# Designing a minibinder against a Nocardia recombinase domain

The target was a resolvase/invertase-type recombinase catalytic domain-containing protein from Nocardia mangyaensis.

Target sequence: MKPTAIGYLRSDISGTAQNWDEIRIRSLAKRYGYDLAKTIVCTPRTSDPITRLITTAHRTAAETVFTPHLAHLGTELPNALIRTCDVITVNDENTYARTYFVFASPTVIT

Starting binder: SNMTDKEVMKRLLELLEEKEPKIYKMLKEEHPEIYEKMKEVLDLSEEELYELVQKFMQLVGKNHELYMAYKIVMKEVMKEA

Folding the sequences together gives this model.
Amino acid sequence: MKPTAIGYLRSDISGTAQNWDEIRIRSLAKRYGYDLAKTIVCTPRTSDPITRLITTAHRTAAETVFTPHLAHLGTELPNALIRTCDVITVNDENTYARTYFVFASPTVIT
Amino acid sequence: SNMTDKEVMKRLLELLEEKEPKIYKMLKEEHPEIYEKMKEVLDLSEEELYELVQKFMQLVGKNHELYMAYKIVMKEVMKEA
Repeated sequence: MKPTAIGYLRSDISGTAQNWDEIRIRSLAKRYGYDLAKTIVCTPRTSDPITRLITTAHRTAAETVFTPHLAHLGTELPNALIRTCDVITVNDENTYARTYFVFASPTVIT
Repeated sequence: SNMTDKEVMKRLLELLEEKEPKIYKMLKEEHPEIYEKMKEVLDLSEEELYELVQKFMQLVGKNHELYMAYKIVMKEVMKEA
């Protein structure tokens, strides 16, 4: 009865650390009690990567997305994502809770 | 059916009181400014509601026990929606 999670990273941001980022995602997800279904790796060529991430989260019934740090997701935490999943940043082990509020959705800056 | 943000917040507080009474007490005693706005949520302006949600979600992110209660309670709220 482990909850499902997925990982997410941009290969151009991870650079030479990509293998370590993938390992750290798996390690933290295991430590937090998640079943990590897969890690999505995007490139600068990936069309609409946040939509792909959300779609994959739905298909896998994932509750949580693990990413090395927020920069992989863009200049700020996408509202469409945080309305769907919790987000955990692996580098600082920080948790951003899913919001269920539509008109008063928080702008998440950290 | 869709619950409004005010209805979601109202129900969240009710379920915290019912199912997570230690967390409810902590919110009331340690964060009374947030707690009181949650109690009167149906009467808030849209600006006041936005401010309440921002402060509450910041607190959820900083307080692990509240975060865990929030996850449990919000699953229940969404089943009712």

All structures and effects on binding described here were computed rather than measured.

## Trial 1

The binder's Leu12, which only grazed the target's Phe101, was changed to Ile. The variant's predicted hold was weaker. Ile made the same marginal contact, while binder Asp5 lost its hydrogen bond to the target's Phe103 backbone. A beta-branched side chain may have suited helix 1 less well.

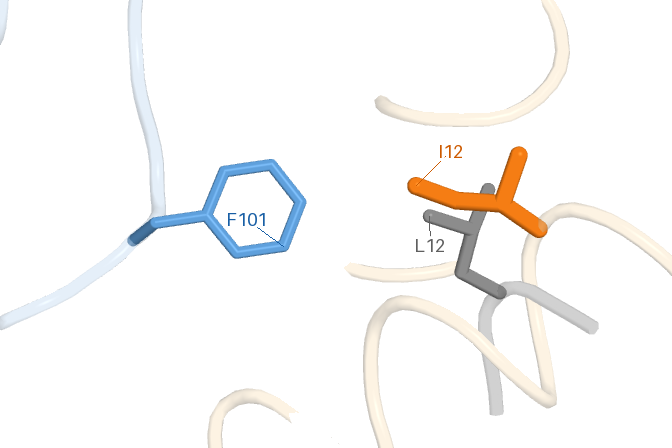
Leu12 to Ile near Phe101, with the old side chain gray, the new one orange and target residues blue. Only one of the repeated predictions is pictured each time, with dashes for its possible hydrogen bonds; the discussion ignores those that don't recur across predictions.

## Trial 2

Val53 in binder helix 4, resting against target Phe101 and Ala104, was changed to Phe. Relative to the parent sequence, computed affinity fell sharply. The ring met target Phe101 and Phe103, and binder Leu49 reached Phe103, but binder Met57 lost Phe101. The extra bulk probably crowded its neighbors.

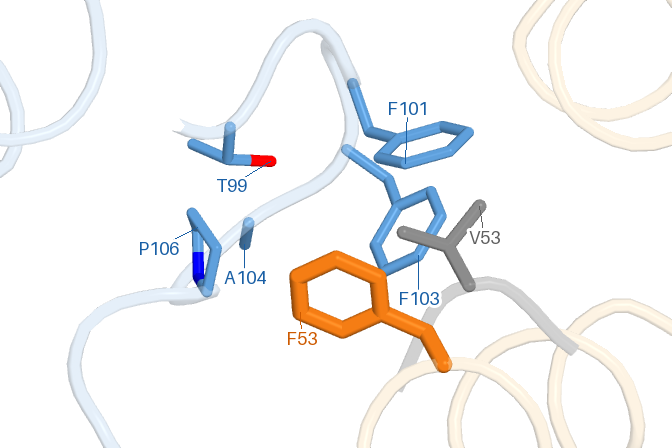
Val53 to Phe, with target Phe101, Phe103 and Ala104.

## Trial 3

Binder Asp5 was changed to Asn. In helix 1, Asp had touched target Phe101 and Val102 and hydrogen-bonded to the backbone from Val102 to Ala104. The prediction put the variant ahead, and it became the parent sequence. Asn kept only the Phe101 contact and the Val102 bond, while binder Leu49 gained target Phe103. A neutral amide may have been easier to bury than a carboxylate in these hydrophobic surroundings.

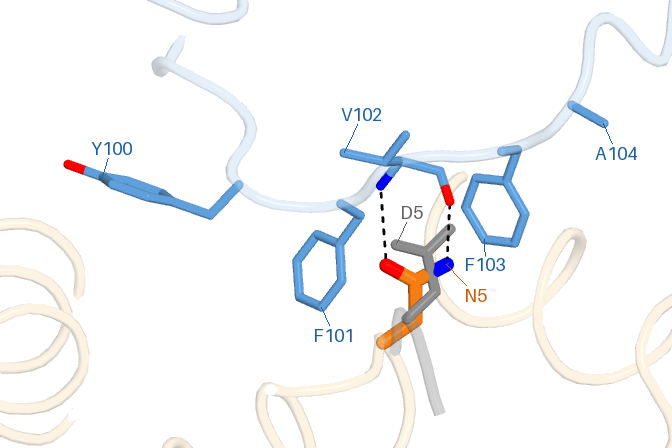
Asp5 to Asn, beside target residues Tyr100 through Ala104.

## Trial 4

Tyr70 in binder helix 5 lay against target Ala97 and Tyr100 and hydrogen-bonded to the Arg98 backbone. With Tyr70 to Glu, binding was expected to be poorer. Glu found no lasting partner, and binder Met57 lost target Thr99. A flexible acid apparently could not replace the ring and its hydroxyl.

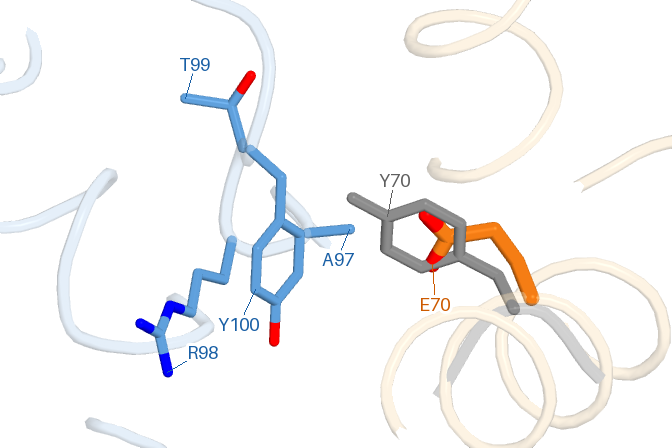
Tyr70 to Glu, with target Ala97, Arg98 and Tyr100.

## Trial 5

Binder Asn5, which touched target Phe101 and bonded to the Val102 backbone, was changed to His. The modelled grip weakened. His kept those interactions and also leaned on Val102. Elsewhere, binder Gly61 and His64 gained target Thr95 and Tyr32, respectively, but binder Met57 and Tyr70 both lost Ala97. The larger side chain may have shifted the binder's seating.

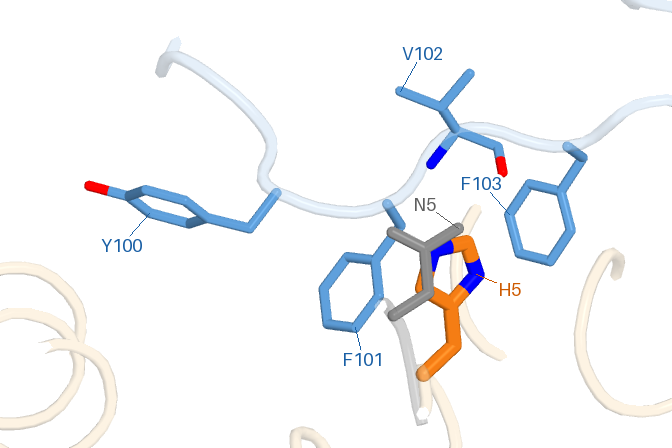
Asn5 to His, with target Phe101 and Val102.

## Trial 6

Met57 in binder helix 4, spanning target Ala97, Thr99 and Phe101, was changed to Leu. Predicted affinity was about level with that of the parent sequence, which was retained. Leu reached only Thr99, but binder Val60 picked up Ala97, perhaps compensating.

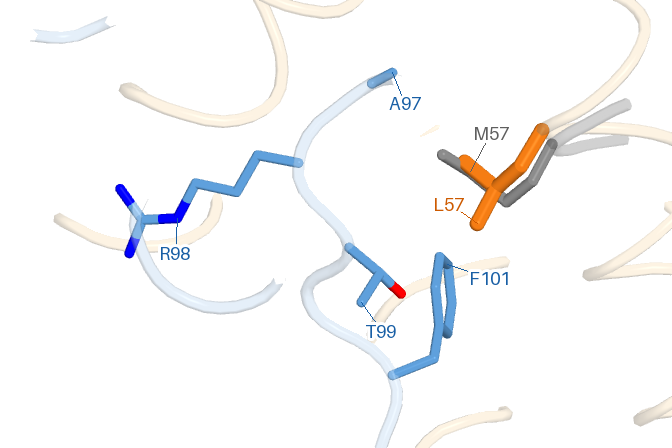
Met57 to Leu, with target Ala97, Thr99 and Phe101.

## Trial 7

Binder Tyr70, the partner of target Ala97, Arg98 and Tyr100, was changed to Leu. The variant came out far behind in the prediction. Leu held only Tyr100. Binder Met57 also lost Ala97 and Thr99, and binder Lys71 lost its salt bridge to target Asp86. Hydrophobicity alone seemed insufficient without tyrosine's reach and hydrogen bond.

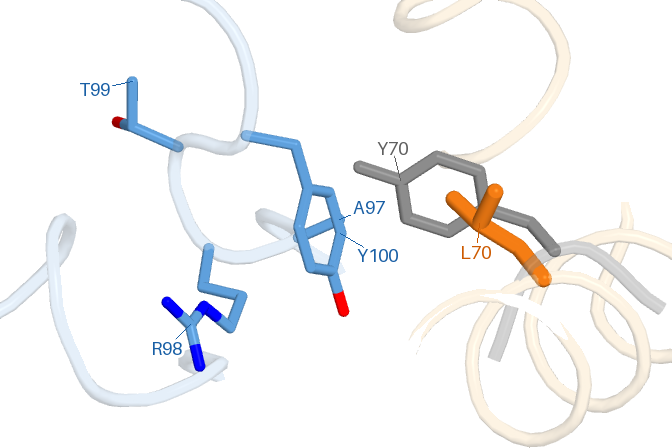
Tyr70 to Leu, beside target residues Ala97 through Tyr100.

## Trial 8

Binder Val8, which sat against target Phe101, was changed to Pro. Binding was predicted to be poorer. Pro scarcely reached Phe101, and despite new contacts with target Tyr32 and Thr95, the binder lost its Tyr70 contact with Ala97 and its Lys71 bridge to Asp86. Proline lacks a backbone amide hydrogen and may also have disturbed helix 1.

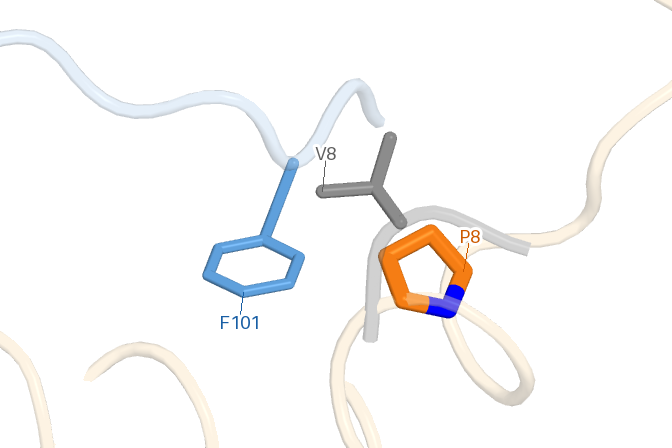
Val8 to Pro, with target Phe101.

## Trial 9

Binder Val53, by now touching target Phe101 and Phe103, was changed to Met. The computed hold was much weaker. Met touched both rings, but binder Leu49 lost Phe103. Together with the Phe variant, this suggested room for only a compact side chain.

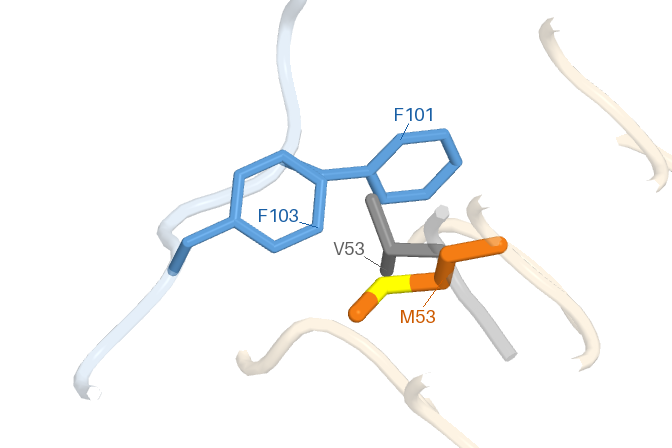
Val53 to Met, with target Phe101 and Phe103.

## Trial 10

His64 in binder helix 5, which had no persistent contact with the target, was changed to Lys. Predicted affinity rose, and the change was carried forward. Lys had no lasting partner either, so the contacts did not explain the gain.

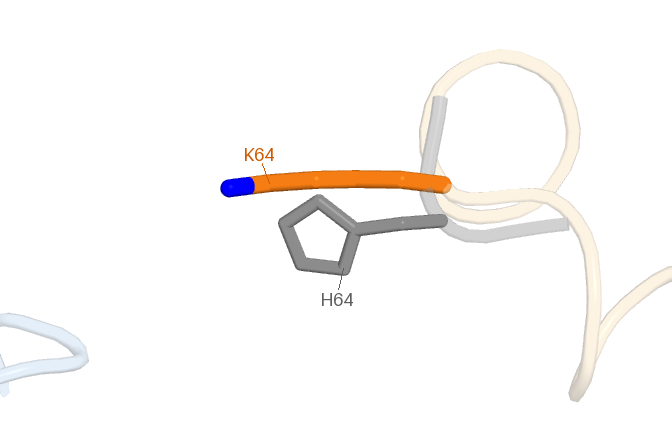
His64 to Lys, with no target residue close enough to draw.

## Trial 11

Binder Tyr67 was changed to Phe. In helix 5, Tyr had covered target Asp86, Thr95 and Ala97 and hydrogen-bonded to Asp86. The variant was predicted to beat the parent sequence and replaced it. Phe covered the same residues without that bond, while binder Val60 gained Ala97 and binder Lys75 formed a salt bridge with target Glu63. The ring seemed to be what mattered, and dropping the hydroxyl may have let it settle better.

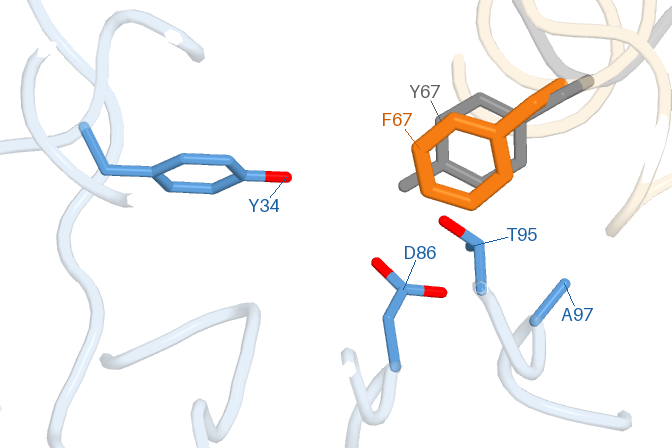
Tyr67 to Phe, with target Asp86, Thr95 and Ala97.

## Trial 12

Gly61 in binder helix 4, just brushing target Thr95, was changed to Asn. Expected binding was comparable, so Gly stayed. Asn contacted target Thr95 and Tyr96 and hydrogen-bonded to the Ala97 backbone. However, binder Met57 lost Thr99 and binder Val60 lost Ala97, which plausibly offset those gains.

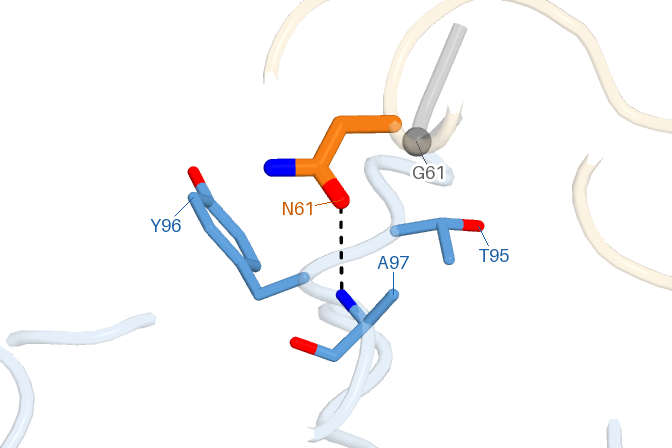
Gly61 to Asn, with target Thr95, Tyr96 and Ala97.

## Trial 13

Binder Phe67, lying across target Asp86, Thr95 and Ala97, was changed to Val. The predicted hold weakened greatly. Val only skimmed Thr95, and binder Val60 lost Ala97. Valine was presumably too short for a patch that either aromatic residue had covered.

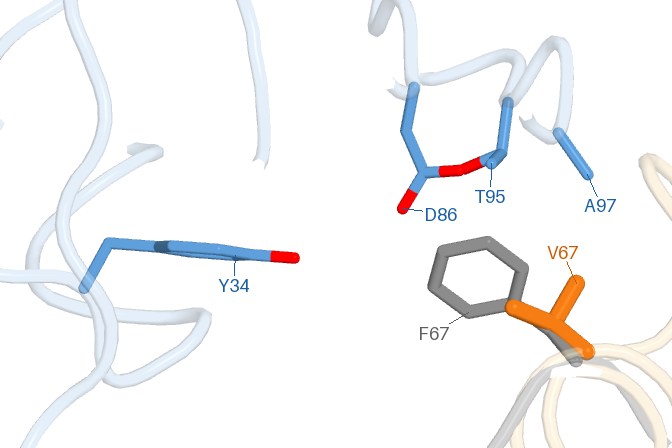
Phe67 to Val, with target Asp86, Thr95 and Ala97.

## Trial 14

Met74 in binder helix 5, resting on target Tyr100, was changed to Phe. Computed affinity dropped steeply. Phe touched target Arg98 as well as Tyr100, and binder Val8 and Leu12 gained contacts, but binder Tyr70 lost Tyr100. The rigid ring may have intruded where flexible Met had left room for Tyr70.

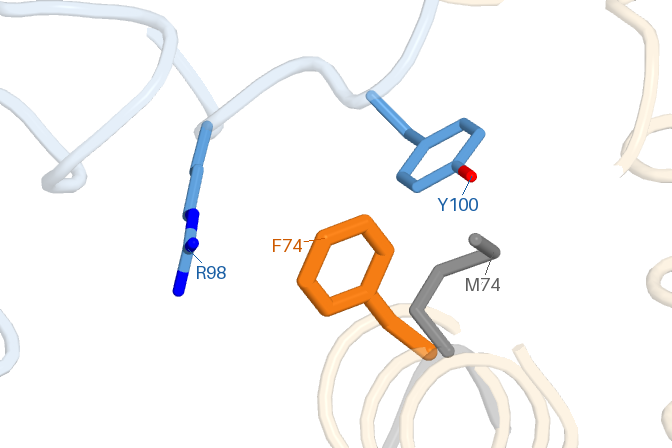
Met74 to Phe, with target Arg98 and Tyr100.

## Trial 15

Binder Asn5, still touching target Phe101 and bonded to the Val102 backbone, was changed to Phe. The prediction placed the variant far behind the parent sequence. Phe contacted target Phe101, Val102 and Phe103 but gave up the hydrogen bond, and binder Met57 lost Phe101. As with His, a ring seemed too bulky here.

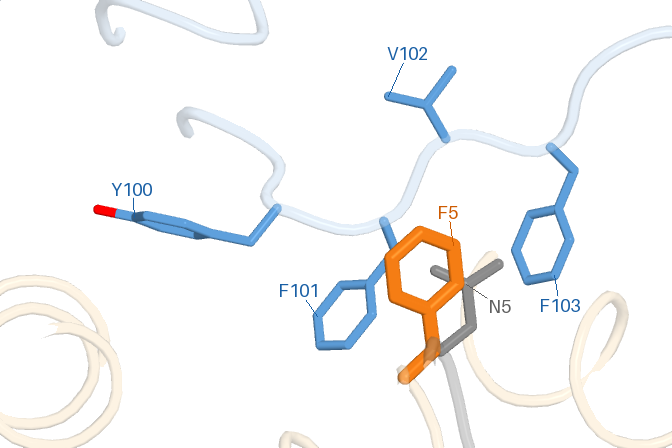
Asn5 to Phe, with target Phe101, Val102 and Phe103.

## Trial 16

Binder Tyr70, against target Ala97 and Tyr100 and bonded to the Arg98 backbone, was changed to His. Binding was expected to be poorer. His retained only Tyr100, probably because it was too short to reach the others.

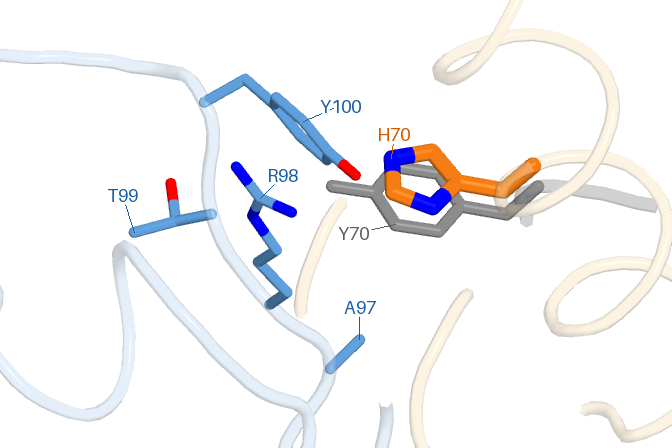
Tyr70 to His, with target Ala97, Arg98 and Tyr100.

## The final design and what the target wants

The best design combined Asp5 to Asn, His64 to Lys and Tyr67 to Phe. It was predicted to bind far better than the starting binder, with a confidently modelled interface.

Final binder: SNMTNKEVMKRLLELLEEKEPKIYKMLKEEHPEIYEKMKEVLDLSEEELYELVQKFMQLVGKNKELFMAYKIVMKEVMKEA

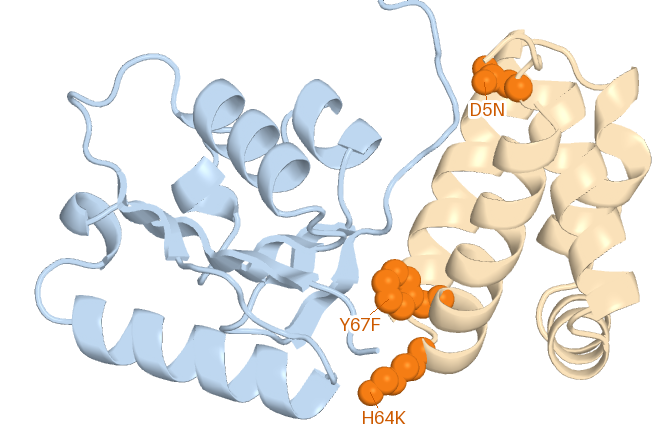
The final complex, with the target pale blue, the binder pale orange and the changed side chains as orange spheres.

The predictions favored a close, largely hydrophobic fit along the target's loop from Ala97 to Phe103. Around target Phe101 and Phe103, they favored small, neutral Asn at binder position 5, bonded to the Val102 backbone, with compact Val at 8 and 53 and Leu over Ile at 12. Binder position 57 accepted Met or Leu, and 61 accepted Gly or Asn.

On binder helix 5, the predictions favored Phe67 over the target's Asp86, Thr95 and Ala97, Tyr70 reaching the Arg98 backbone, and flexible Met74 against Tyr100. Lys was preferred to His at 64 for unclear reasons. Binder Lys71 and Lys75 paired with the acidic patch of target Glu63 and Asp86, though neither was varied.

The changes to avoid, by these predictions, were added bulk at binder positions 5, 53 and 74, proline at 8, and shorter side chains in place of Phe67 or Tyr70. Extra contacts brought no predicted benefit when they came at the expense of those made by neighboring residues.